# A nanobody against a DUF3617 family protein

The surface this nanobody covered, on a DUF3617 family protein from Pseudocitrobacter faecalis, was mostly a spread of β-strands, with nonpolar side chains lying among polar and charged ones.

Target sequence: MKRVKLAAIFAFTLAGSHSAMALDIQPGEWVRESTGKTTHVCYTEKMVAHLKKISPGNETTKEGCTNKYTKNTDTLLVNETICYKQDTKMHSVVEEKKISDTELRMNIKMDLESGGKKASFNTETVEKFVGKECSEASKGKAQK

Starting nanobody, numbered sequentially rather than by an antibody scheme: EVQLVESGGGLVQAGGSLRLSCVASGIPYPLLALAWYRQPPGNERDWVATIALETTYYADSVKGRFTVSRDNAKNTLYLQMNSLEPEDTATYYCWDFGRAIWGQGTLVTVSS

The predicted pose of the binder on its target:
Amino acid sequence: MKRVKLAAIFAFTLAGSHSAMALDIQPGEWVRESTGKTTHVCYTEKMVAHLKKISPGNETTKEGCTNKYTKNTDTLLVNETICYKQDTKMHSVVEEKKISDTELRMNIKMDLESGGKKASFNTETVEKFVGKECSEASKGKAQK
Amino acid sequence: EVQLVESGGGLVQAGGSLRLSCVASGIPYPLLALAWYRQPPGNERDWVATIALETTYYADSVKGRFTVSRDNAKNTLYLQMNSLEPEDTATYYCWDFGRAIWGQGTLVTVSS
């Protein structure tokens, strides 16, 4: 029956499942540790939901910088930035990897030239879940 | 949601000092590479200083007088300006390379 063929085309909505693959971060307060320093960060439900809308390969170019996400899976988010801005050239790759429901690892690779001086960096930051409720400081804004 | 907010500008006599701050908000990623730029009245924005992780870079006109630093726990970039000269008069802007955003600027006026 030809209408059953249209129902099989409705299974084509599986193409929408590509937007369901996104880094799976538990919303709440996390502690980010790097080089002996700590920062509290709030991954809100709104921010986490936004990750599901990121399609790899989409670029934004602004003010001499190009930014894009190159991967977005349930365990890996990769962001690349390339800047050419007065006296500075920068290329960075930031990887956010899910280790578990309570642990993320962020790896940062960066090449920079500024003021005639060059540097390269490769570093890792560990992020650990604190709890579902964010402190006021980690939120950064008054809520209404 | 992502924004940079500068503060600490004002009027100061030549030879004096000021400390500028730039606070980043709404950003889940660490601050990777941040810079100070300045715009003298009627001129283009000029690069002042960059900090990337622990490495600092300075324009020749400010070396030895200005120090850039940051506090990652507070998501704050600093510019310590010493031995100020009238030529340092400008609106000072912070810039985030990772996000390609400016702050609103803070005015520094150095009088003789």

All structures and outcomes here were computed, not measured. Each trial altered the reference, meaning the best design so far, and only improvements were carried forward.

## Trial 1: P to A at position 28, P to V at position 30

In summary, these CDR1 substitutions were a predicted setback. Both binder prolines had touched target R32, P28 through a backbone hydrogen bond. In the shifted pose, A28 made no lasting contact and V30 retained only target M106. The prolines may have braced the loop.

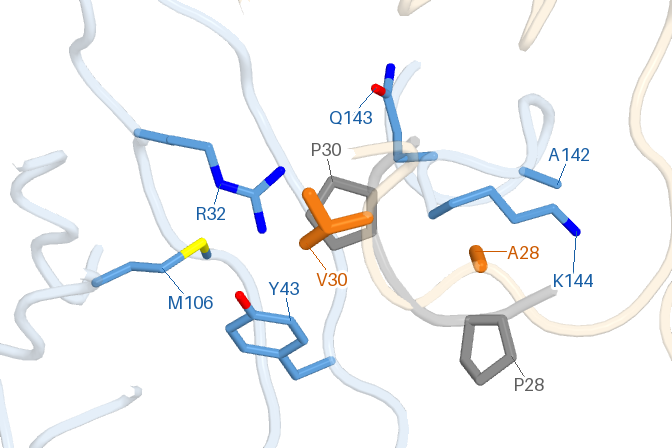
P to A at position 28 and P to V at position 30 near target R32, Y43 and M106, with the old binder laid onto the new pose (old side chains gray, new orange, target blue). These views use one predicted model apiece and draw its polar contacts as dashes; the description keeps to bonds found in a majority of the models.

## Trial 2: Y to W at position 57, W to Y at position 95

With these substitutions, predicted affinity fell sharply. Binder Y57 had rested on target L112, S114 and K117, and W95 on target E63, C65 and K85. The variant could not be placed reliably, so neither aromatic swap could be singled out.

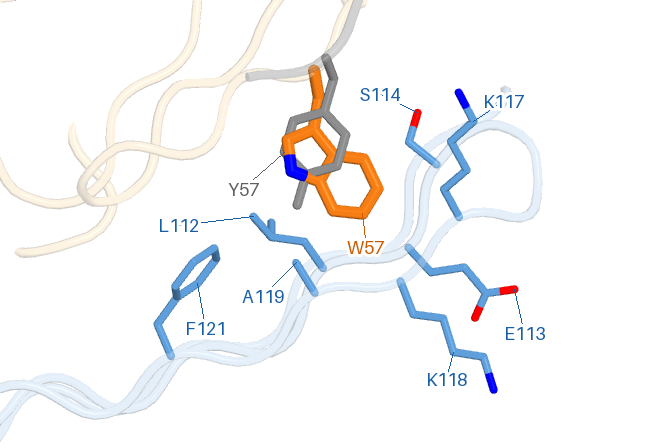
Y to W at position 57 near target L112, S114 and K117.

## Trial 3: L to S at position 32, A to F at position 100

Against the reference, this variant lost heavily on predicted affinity. Binder L32 had touched target I108, and A100 target C65. Lost nonpolar surface or added bulk could have been responsible, but the pose was too uncertain to tell.

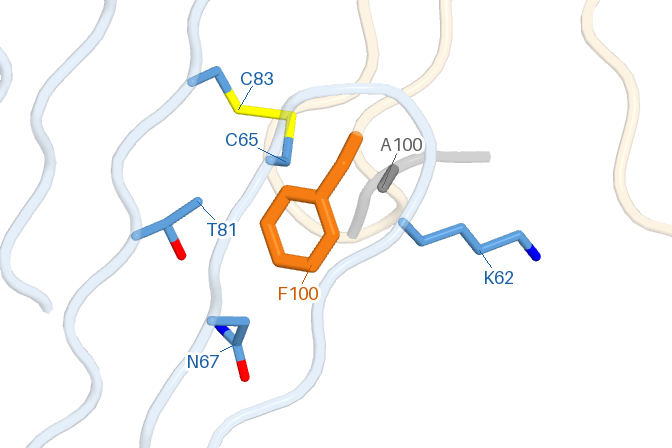
A to F at position 100 near target K62 and C65.

## Trial 4: P to I at position 30, L to F at position 32

This pair amounted to a predicted setback. Binder I30 only grazed the proline's partners, target R32 and M106, while F32 met target V94 instead of I108. The binder shifted, suggesting that nonpolar character alone did not ensure a fit.

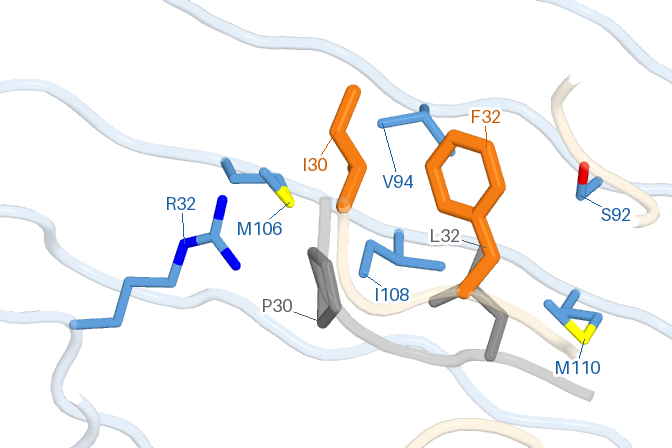
P to I at position 30 and L to F at position 32 near target R32, V94, M106 and I108.

## Trial 5: A to N at position 52

Once N52 was introduced, computed affinity dropped steeply. The CDR2 alanine had sat against target F121, where a larger, polar amide probably fitted poorly, though no dependable pose emerged to confirm this.

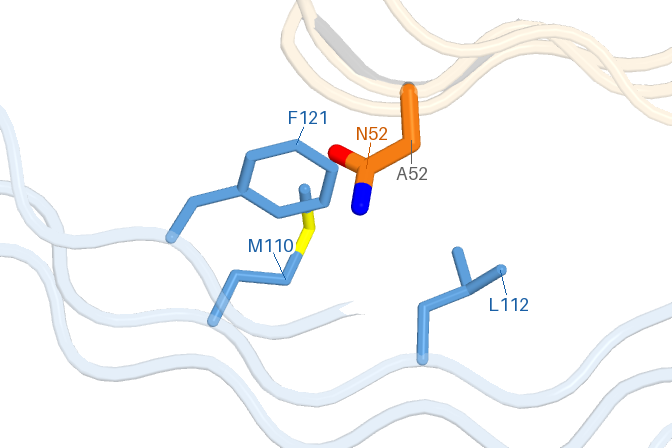
A to N at position 52 near target F121, with the variant laid onto the earlier design's pose.

## Trial 6: A to Q at position 100

The Q100 variant beat the reference on predicted affinity. This CDR3 residue kept alanine's contact with target C65 and added packing and a backbone hydrogen bond with target K62. Glutamine's reach and polarity seemed to suit this charged edge, and the variant became the reference.

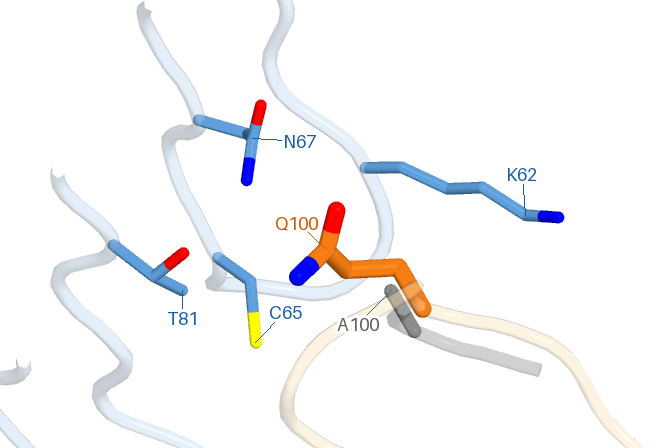
A to Q at position 100 near target K62 and C65.

## Trial 7: Y to R at position 29, L to F at position 53

Together, these substitutions were a predicted improvement. Binder F53 kept leucine's contacts with target M110 and F121 and added I108 and T123, plausibly covering that largely nonpolar patch better. Binder R29 only brushed the target, losing tyrosine's hydrogen bond to target E96 and packing on M106. Both were carried forward, their separate contributions unknown.

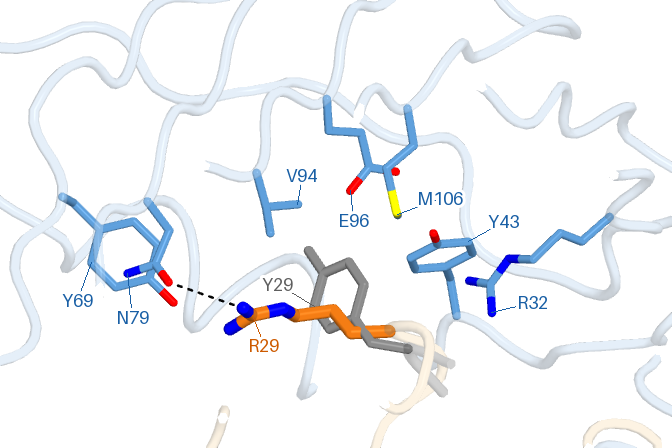
Y to R at position 29 near target R32, E96 and M106.

## Trial 8: P to E at position 30, F to L at position 97

With this pair, modelled affinity fell sharply. Binder F97 had lain across target C83, K85, T88 and M90. Shrinking it, or putting a charge near target M106 at binder position 30, might have hurt, but there was no reliable pose to inspect.

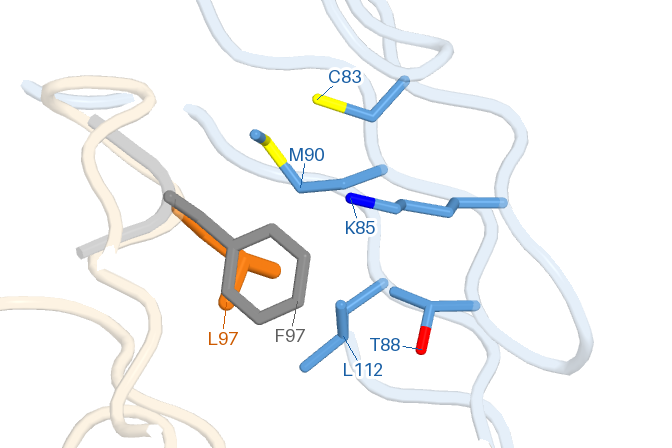
F to L at position 97 near target C83, K85, T88 and M90.

## Trial 9: Q to A at position 100

Against the reference, this reversion lost on predicted affinity. Binder A100 still touched target C65, but the hydrogen bond to target K62 vanished and the pose moved, supporting the earlier reading of glutamine's role.

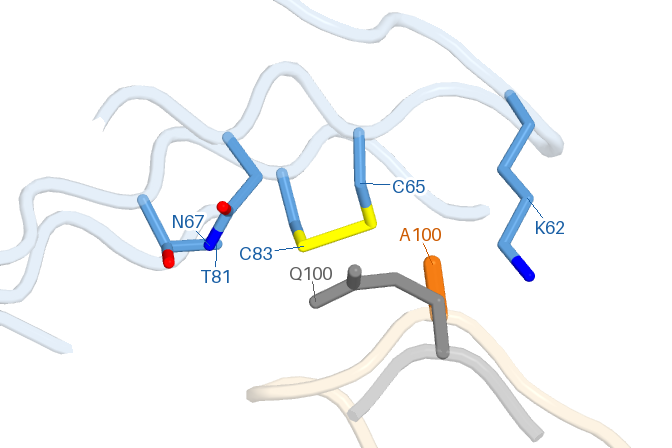
Q to A at position 100 near target K62 and C65.

## Trial 10: Y to F at position 57, Q to A at position 100

The net result was a neutral change in predicted affinity, and the reference stayed. Binder A100 again lacked the hydrogen bond to target K62, while F57 kept tyrosine's partners, target L112, S114 and K117. Since A100 alone had lost ground, removing the hydroxyl apparently compensated.

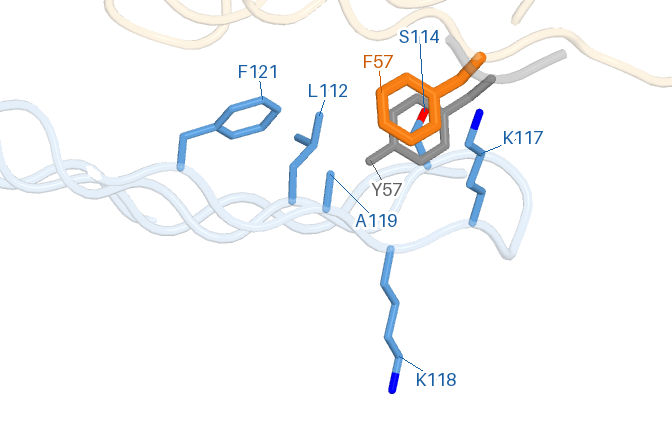
Y to F at position 57 near target L112, S114 and K117.

## Trial 11: P to Y at position 30, Y to F at position 57

With these substitutions, predicted affinity rose. Binder Y30 kept target M106 and traded R32 for V94, F57 added target A119, and binder L32 gained target M90, S92 and M110. Broader nonpolar packing may explain the gain, though Y30 was never tested alone. Both entered the reference, in which binder R29 now formed a salt bridge with target E96.

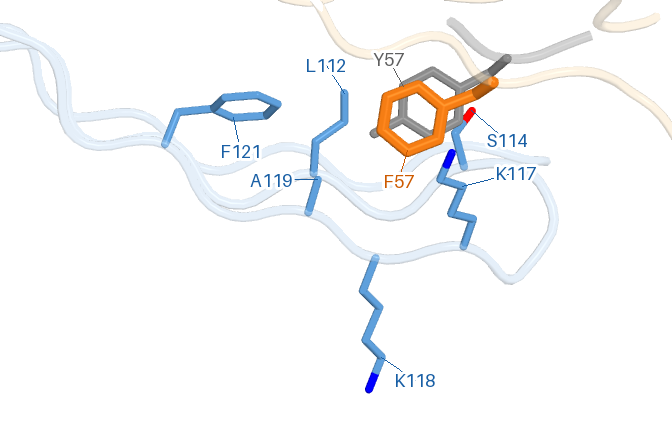
Y to F at position 57 near target L112, S114, K117 and A119.

## Trial 12: L to N at position 32, F to I at position 53

This variant trailed the reference on predicted affinity. Binder N32 lost target M90 and S92 and scarcely reached M110, while I53 kept only target F121. New hydrogen bonds from CDR3 apparently could not offset the thinner packing.

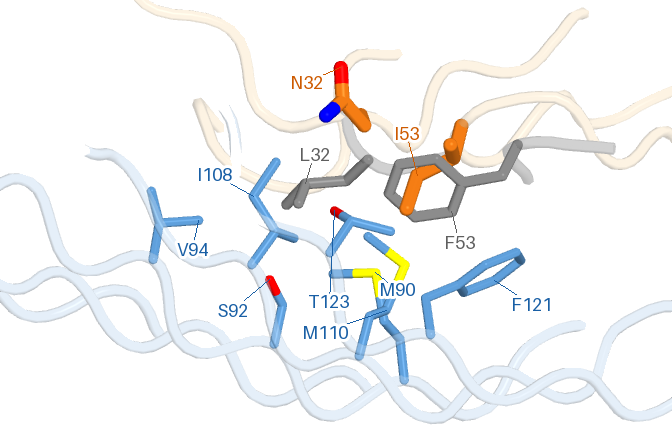
L to N at position 32 and F to I at position 53 near target M90, M110 and F121.

## Trial 13: R to F at position 29, F to L at position 57

These substitutions added up to a predicted setback. Binder F29 kept the backbone hydrogen bond to target R32 and packing on Y43, but lost M47, Q143 and the E96 salt bridge. Binder L57 reached only target L112. Either loss could have mattered.

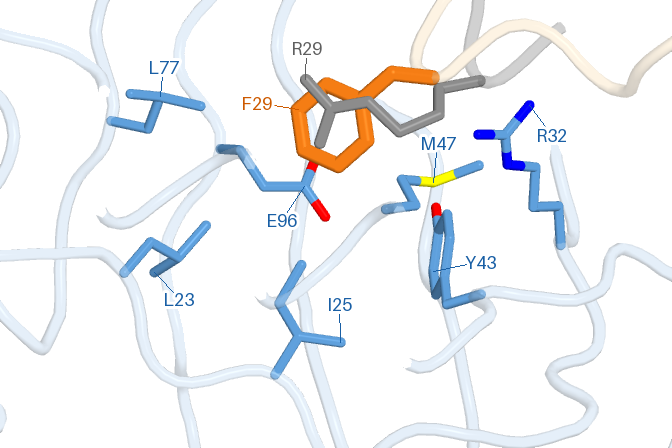
R to F at position 29 near target R32, Y43, M47 and E96.

## Trial 14: T to Q at position 55

With Q55 in place, predicted affinity held steady, so the reference stayed. Glutamine preserved threonine's contact with target F121 and added a hydrogen bond to target K117, perhaps worth little because water competes for lysine.

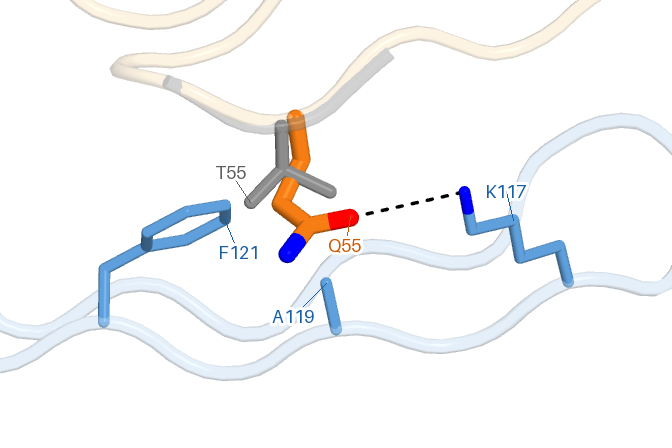
T to Q at position 55 near target K117 and F121.

## Trial 15: W to S at position 95, G to A at position 98

Compared with the reference, this variant lost on computed affinity. Binder S95 gave up tryptophan's packing on target E63 and K85. Binder A98 reached target M90, whereas glycine had only skimmed N67, but this probably could not replace a large ring.

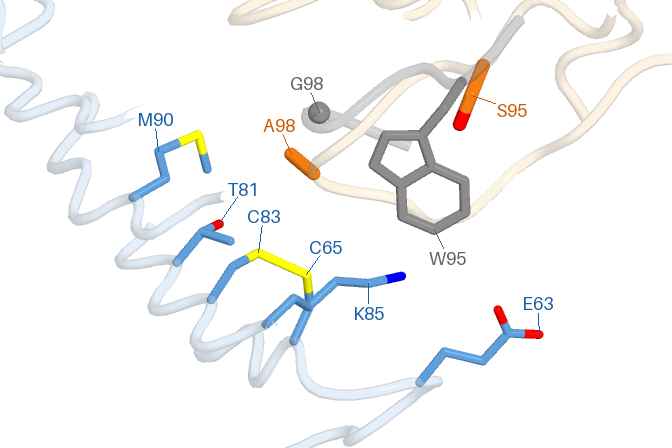
W to S at position 95 and G to A at position 98 near target E63, K85 and M90.

## Trial 16: Y to K at position 30, R to L at position 99

The prediction for this pair was a large setback. Binder K30 lost target V94 and M106, and as the pose shifted, binder L32 lost its packing too. Position 99 made no stable contact before or after, which suggested, without proof, that the lysine was responsible.

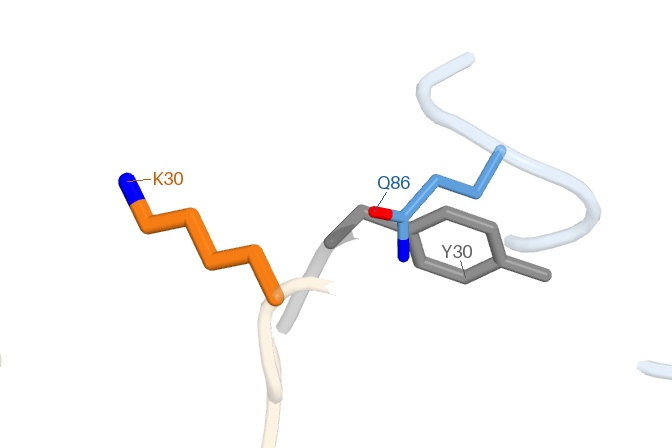
Y to K at position 30 with target Q86, the old binder laid onto the new pose.

## Trial 17: R to N at position 29, Q to H at position 100

After these substitutions, predicted affinity fell steeply. Binder N29 retained only the backbone hydrogen bond to target R32. Binder H100 left target K62, lying instead against C65, T66, N67 and T81. Weakening two anchors at once may have caused the accompanying shift in pose.

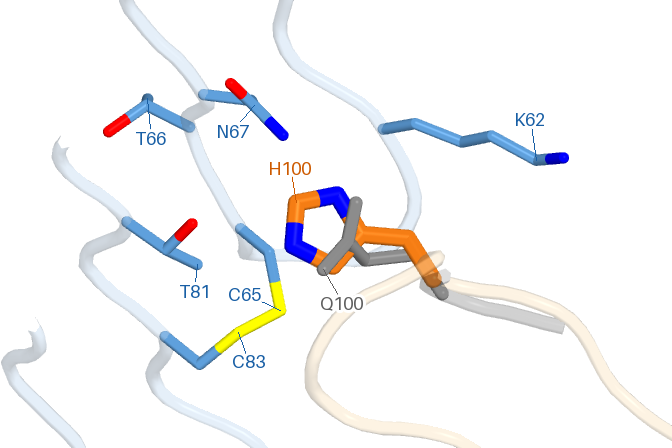
Q to H at position 100 near target K62, C65, T66, N67 and T81.

## The overall best design

The design from trial 11, carrying R29, Y30, F53, F57 and Q100, had a confidently modelled interface and far better predicted affinity than the start.

Final sequence: EVQLVESGGGLVQAGGSLRLSCVASGIPRYLLALAWYRQPPGNERDWVATIAFETTFYADSVKGRFTVSRDNAKNTLYLQMNSLEPEDTATYYCWDFGRQIWGQGTLVTVSS

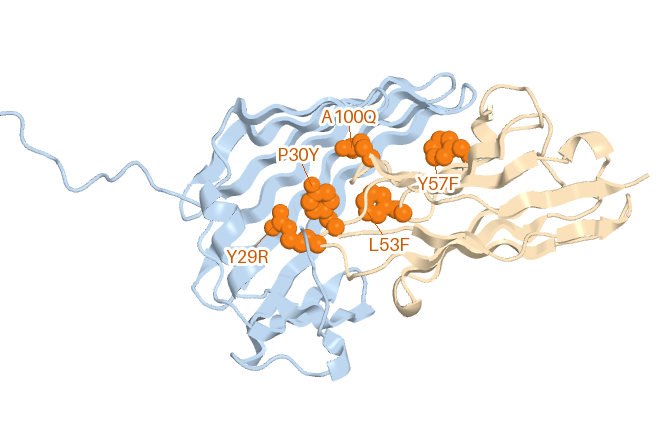
The final complex, with the target pale blue, the binder pale orange and side chains that differ from the start as orange spheres.

## What this target wants

The predictions favor broad nonpolar packing across the strands: binder Y30 on target V94 and M106, L32 on M90 and M110, F53 on I108, M110 and F121, and F57 on L112 and A119. They also favor keeping binder W95 against target E63 and K85, and F97 against C83 and M90. The preferred polar anchors are long side chains, binder R29 pairing with target E96 and Q100 reaching target K62.

The predictions argue against enlarging binder A52 to a polar residue. Because the other evidence came from paired substitutions, they argue more tentatively against charge at position 30, polar residues at 32, and smaller side chains at 53, 57, 95 and 97.